# Mutations in a minibinder against citrate lyase subunit gamma

The target is citrate lyase subunit gamma from Synergistales.

Target sequence: MERKDTPNSVTAQSGTLESSDCLVTCSLQDHLEIEYKGPDKADLLRERAEQIVREAVLKYKLKGAYVTIQDNGALAITMRARIETAIERCLGENDHEGR

Starting binder sequence: NAFEEFSASDTREVELAVEDLKNLPATEANLKKVLRALQGHVRASGLPPSMVDRYARAAIAMLRRQGEPDLARAFERVLDIQ

Binding outcomes are judged from predicted structures, so both are computed rather than measured.

1. The first candidate carries Ile81Ala, at a position in binder helix 4 with no steady target contact. Predicted binding is greatly improved over the starting design, and the mutation is kept. Ala81 makes no steady contact either, so the interface does not explain the gain.

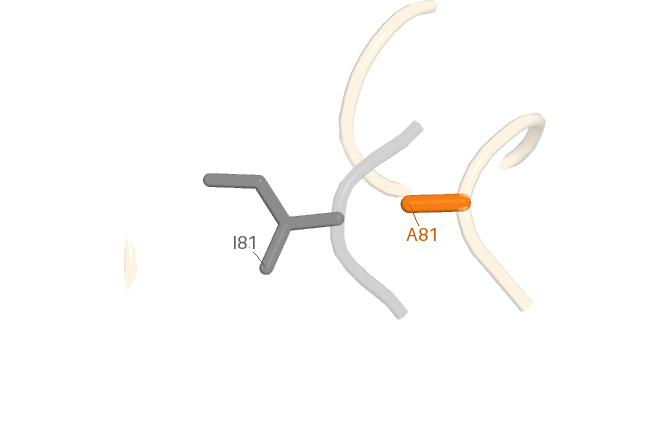
Ile81Ala, with the old side chain in gray and the new in orange; target residues, blue in close-ups, are too distant to appear here. Dashes in these pictures mark polar contacts in a single prediction; only those that persist from model to model count as bonds in the text.

2. Leu16Phe enlarges a helix 1 residue that rests against target Ile52, Ala76 and Arg80. The calculation strongly disfavors it, and leucine stays. The model can no longer place the binder reliably, which suggests that the ring is too bulky for this site.

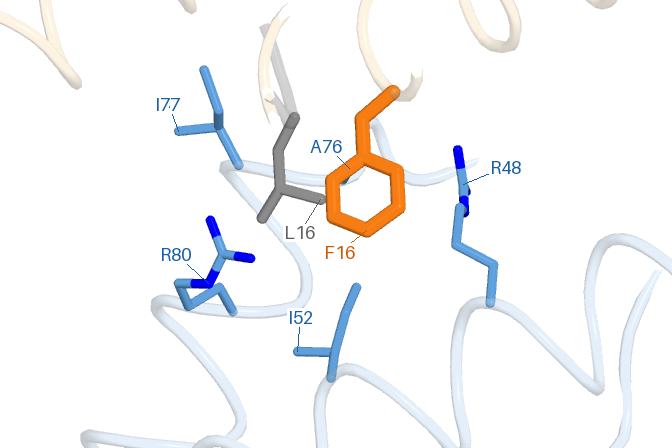
Leu16Phe among target Arg48, Ile52, Ala76, Ile77 and Arg80.

3. Leu16Glu puts an acid in place of the same leucine, against target Ile52, Ala76 and Arg80. This candidate is far less likely to bind, by the model, and is dropped. No dependable complex emerges. Burying a charge against nonpolar side chains probably costs more than pairing with target Arg80 could repay.

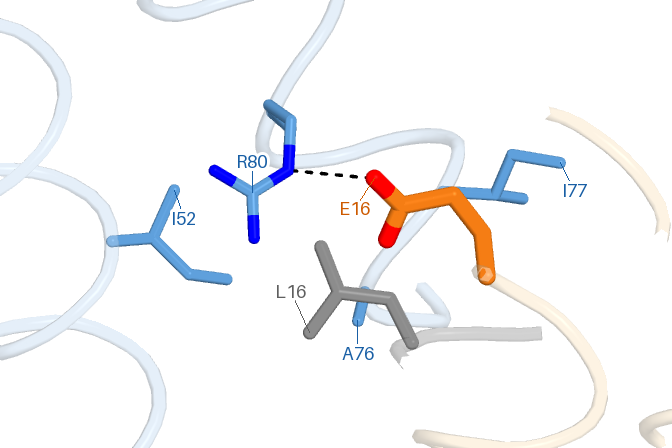
Leu16Glu beside target Ile52, Ala76, Ile77 and Arg80.

4. Arg12His/Leu38Val changes a helix 1 arginine that forms a salt bridge with target Glu55 and a helix 2 leucine that contacts target Ile77. The pair is predicted to be highly deleterious and is not kept. The binder's placement becomes uncertain. Both shorter side chains may fail to reach their partners, but their effects cannot be separated.

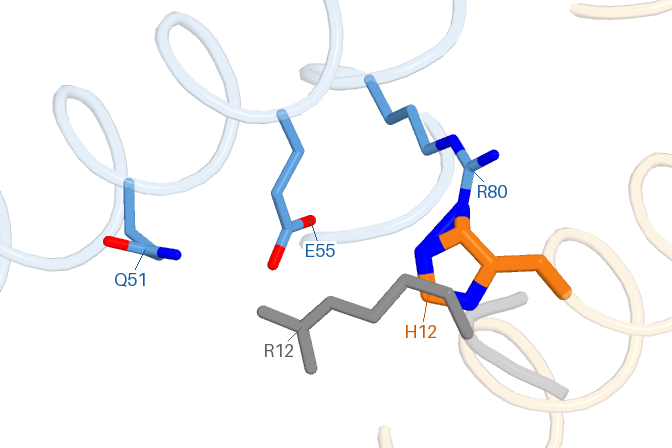
Arg12His near target Gln51, Glu55 and Arg80.

5. Ala17Val/Arg73Asp alters a helix 1 alanine lying against target Ile77 and a helix 4 arginine with no lasting target contact. The modelled interaction gets stronger, and both mutations are carried forward. Val17 still meets target Ile77, while Asp73 has no steady partner. Binder His41 now contacts that isoleucine as binder Ala37 and Leu38 ease away. Repacking around it may help, though neither mutation can be credited alone.

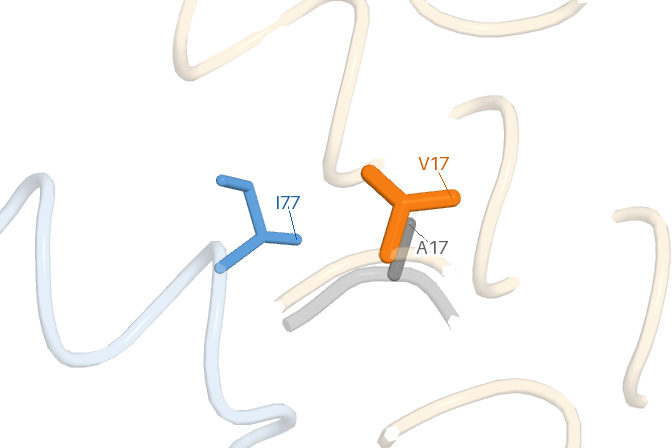
Ala17Val next to target Ile77.

6. Glu19Gln/His41Asp replaces a helix 1 glutamate that grazes target Arg48 and a helix 2 histidine seated on target Ile77, Arg80 and Ala81. Predicted binding is sharply reduced, and the pair is discarded. Gln19 only brushes target Arg48 and Ala76, and Asp41 scarcely reaches target Ile77 and Ala81. Lost packing at position 41 is a plausible cause, but removing the charge at 19 may contribute.

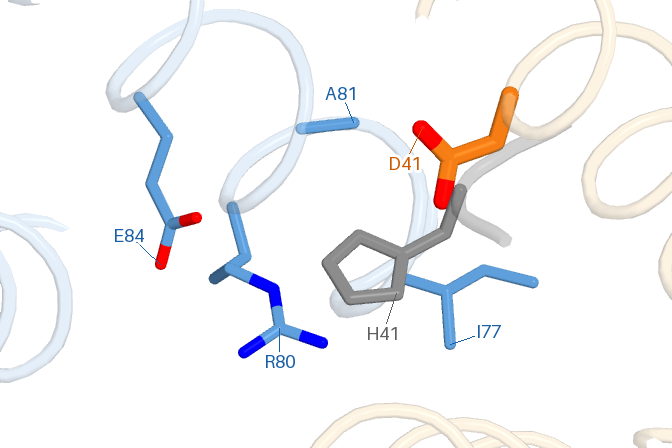
His41Asp with target Ile77, Arg80, Ala81 and Glu84.

7. Glu19Asp shortens the acid that lightly touches target Arg48. The calculation disfavors the change, so glutamate remains. Asp19 has no steady target contact, suggesting that the charge needs the longer side chain to approach the arginine.

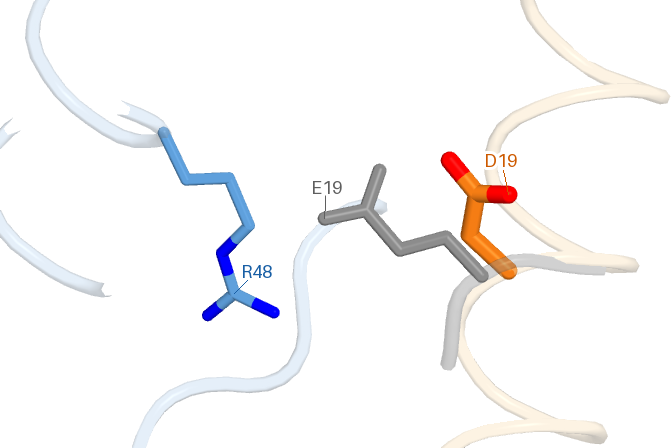
Glu19Asp and target Arg48.

8. Ala44Asp adds a charge in helix 2, where alanine makes glancing contact with target Thr85 and Glu97. The modelled interaction gets weaker, and alanine is retained. Asp44 instead grazes target Arg82 without forming a salt bridge. The acid may lose some hydration for little return, or be repelled by target Glu97.

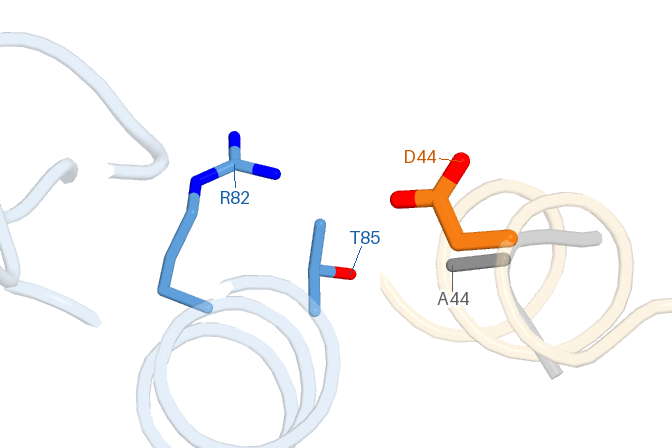
Ala44Asp near target Arg82 and Thr85.

9. Glu13Val removes a helix 1 acid that forms a salt bridge with target Arg80 and also lies close to target Glu84. The mutation is predicted to be beneficial and joins the best design so far. Val13 sits against target Ile77, and binder His41 gains a hydrogen bond to that residue's backbone. Nonpolar packing and relief of charge repulsion apparently outweigh the lost salt bridge.

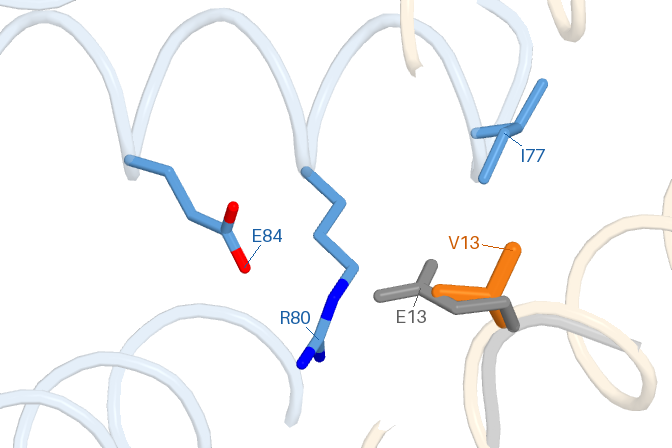
Glu13Val with target Ile77, Arg80 and Glu84.

10. Arg43Thr replaces a helix 2 arginine that lies against target Glu97 in a salt bridge. Predicted binding is essentially unchanged, and the mutation is not adopted. Thr43 has no steady target partner, and the hydrogen bond from binder His41 to the target backbone also disappears. These interactions seem to add little, as is common for exposed salt bridges.

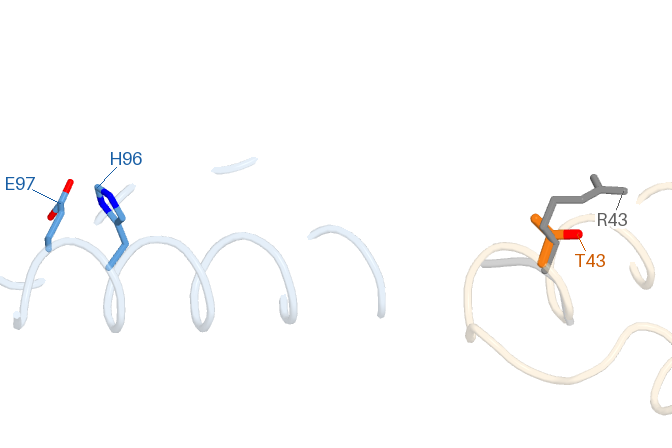
Arg43Thr beside target His96 and Glu97.

11. Lys33Tyr changes a helix 2 lysine that hydrogen-bonds to target Ser20 and leans on target Leu75. By the model, the candidate is much less likely to bind, so lysine stays. No reliable binding arrangement is found. A rigid ring probably cannot reproduce the way a flexible lysine serves both a polar and a nonpolar neighbor.

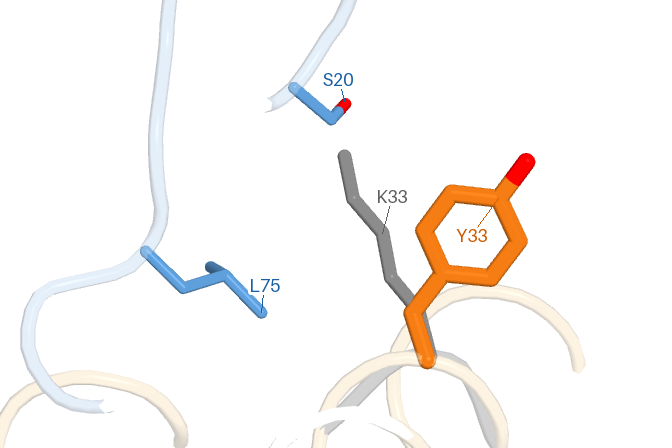
Lys33Tyr laid onto the earlier design's pose, with target Ser20 and Leu75.

12. Leu38Ile moves the branch point of a side chain that now only skims target Ile77. It is predicted to be neutral, and leucine is retained. Ile38 makes the same marginal contact, so the site appears to accept either isomer.

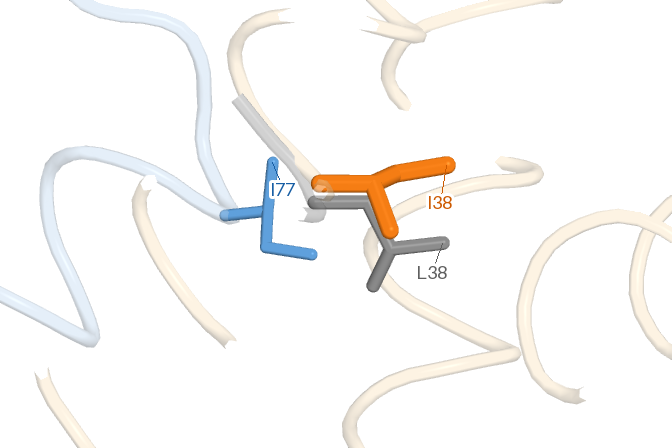
Leu38Ile next to target Ile77.

13. His41Tyr exchanges the histidine that rests on target Ile77, Arg80 and Ala81 and hydrogen-bonds to the Ile77 backbone. The calculation favors this candidate, which becomes the best design so far. Tyr41 keeps those packing partners, gives up the backbone bond and reaches target Glu84, contacting it and forming a hydrogen bond. Binder Leu16 also regains contact with target Ile52. The longer side chain likely helps by covering more of the target helix and offering the acid a hydroxyl.

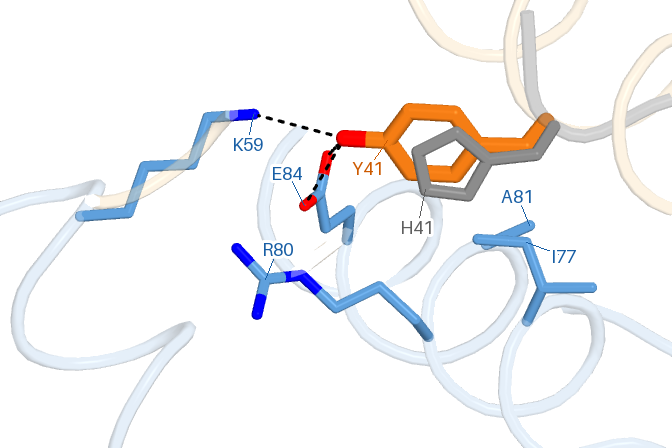
His41Tyr among target Lys59, Ile77, Arg80, Ala81 and Glu84.

14. Ser9Asp alters a helix 1 serine that touches target Lys59 and hydrogen-bonds to target Arg80. The modelled interaction stays about as strong, and serine remains. Asp9 forms salt bridges with both residues but sits near target Glu84, while binder Val13 shifts from target Ile77 to Arg80. Repulsion and altered packing may cancel the added attraction.

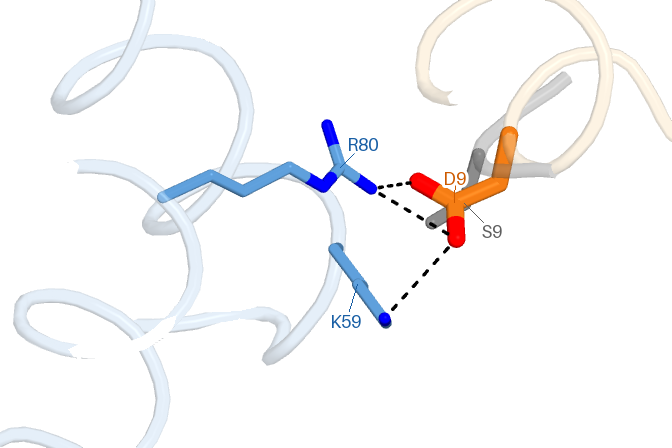
Ser9Asp with target Lys59 and Arg80.

15. Val17Phe places a ring where valine is now only in light contact with target Ile77. The effect is predicted to be neutral, and valine is kept. Phe17 makes no steady target contact, so its extra bulk probably lies outside the interface.

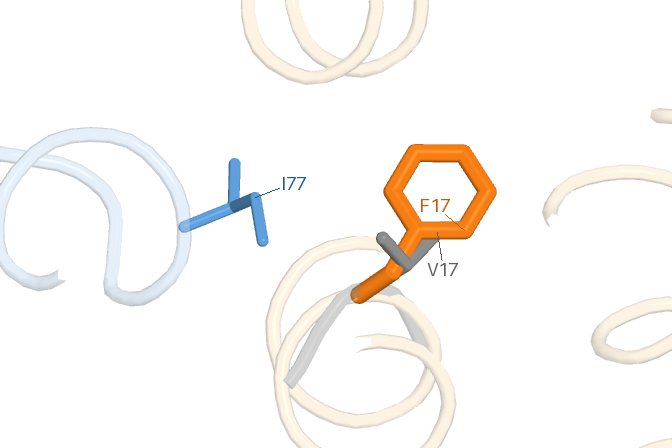
Val17Phe near target Ile77.

16. Val13Tyr enlarges the valine that sits against target Ile77. Predicted binding is reduced, and the candidate is set aside. Tyr13 contacts target Ile77 and Arg80, and binder Ala37 returns to that isoleucine, but binder Tyr41 loses its packing against both target residues. The tyrosines seem to compete for the same surface.

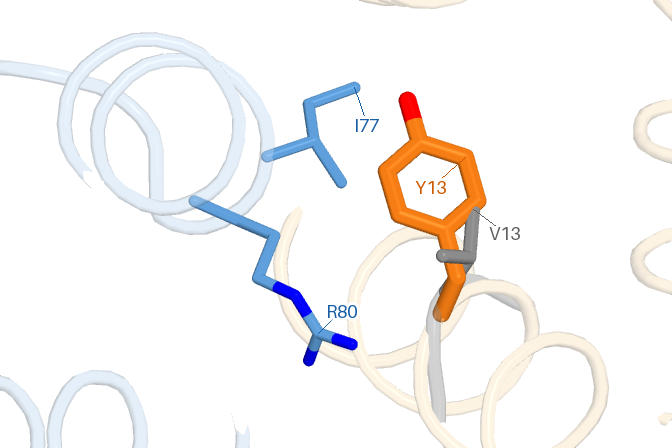
Val13Tyr beside target Ile77 and Arg80.

17. Leu16Phe/Tyr41Phe changes the leucine on target Ile52, Ala76 and Arg80, along with the tyrosine spanning target Ile77, Arg80, Ala81 and Glu84. The pair is strongly disfavored by the calculation and is dropped. Phe16 keeps the leucine's partners and adds target Ile77, whereas Phe41 loses both the packing and the hydrogen bond with target Glu84. Crowding at 16 could suffice, given candidate 2, so the cost of removing the hydroxyl remains unresolved.

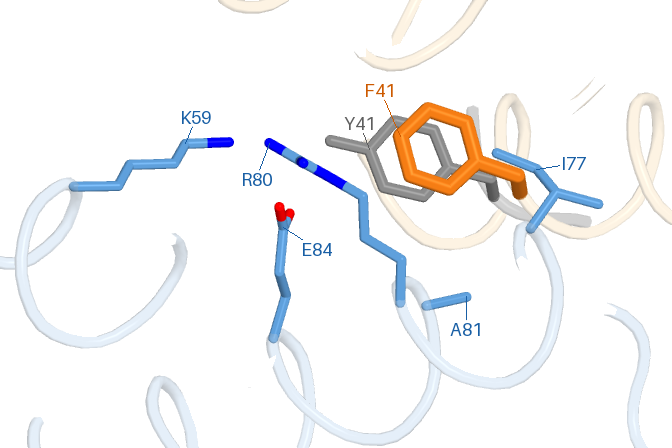
Tyr41Phe with target Lys59, Ile77, Arg80, Ala81 and Glu84.

The best design overall is candidate 13, which carries Glu13Val/Ala17Val/His41Tyr/Arg73Asp/Ile81Ala. Its interface is modelled with confidence, and its predicted binding is greatly improved over the start.

Final binder sequence: NAFEEFSASDTRVVELVVEDLKNLPATEANLKKVLRALQGYVRASGLPPSMVDRYARAAIAMLRRQGEPDLADAFERVLDAQ

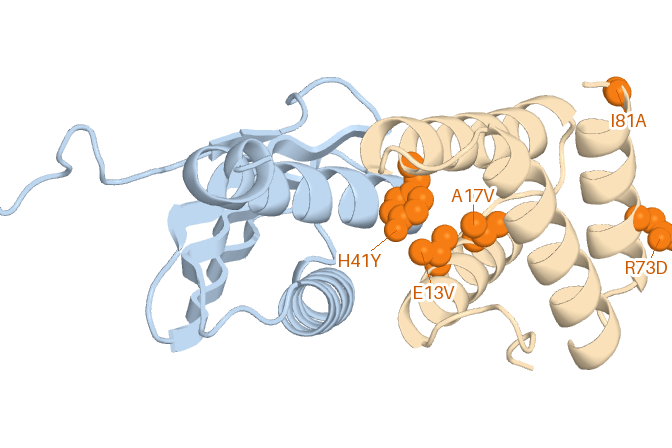
The final complex, with the target in pale blue, the binder in pale orange and side chains that differ from the start as orange spheres.

The predictions favor a binder whose first two helices cover the target from Leu75 to Glu84 with closely fitted side chains. On the binder, this means leucine at 16 against target Ile52, Ala76 and Arg80, a compact nonpolar residue such as valine at 13 against target Ile77, and tyrosine at 41 reaching target Glu84. Polar contacts surround this core: binder Lys33 with target Ser20, binder Arg12 with target Glu55, binder Glu19 with target Arg48, and binder Ser9 with target Arg80. Binder Asp20 hydrogen-bonds to the backbone of target Ala76 and Ile77, although no candidate tests it.

The calculation also prefers alanine to isoleucine at binder position 81, away from the interface, and tolerates Ser9Asp, Val17Phe, Leu38Ile and Arg43Thr. It argues against aromatic bulk at binder positions 13, 16 and 33, acids at 13, 16 and 44, and a shortened acid at 19. Extra salt bridges near target Arg80 bring no predicted gain in these candidates, possibly because an acid placed there also approaches target Glu84.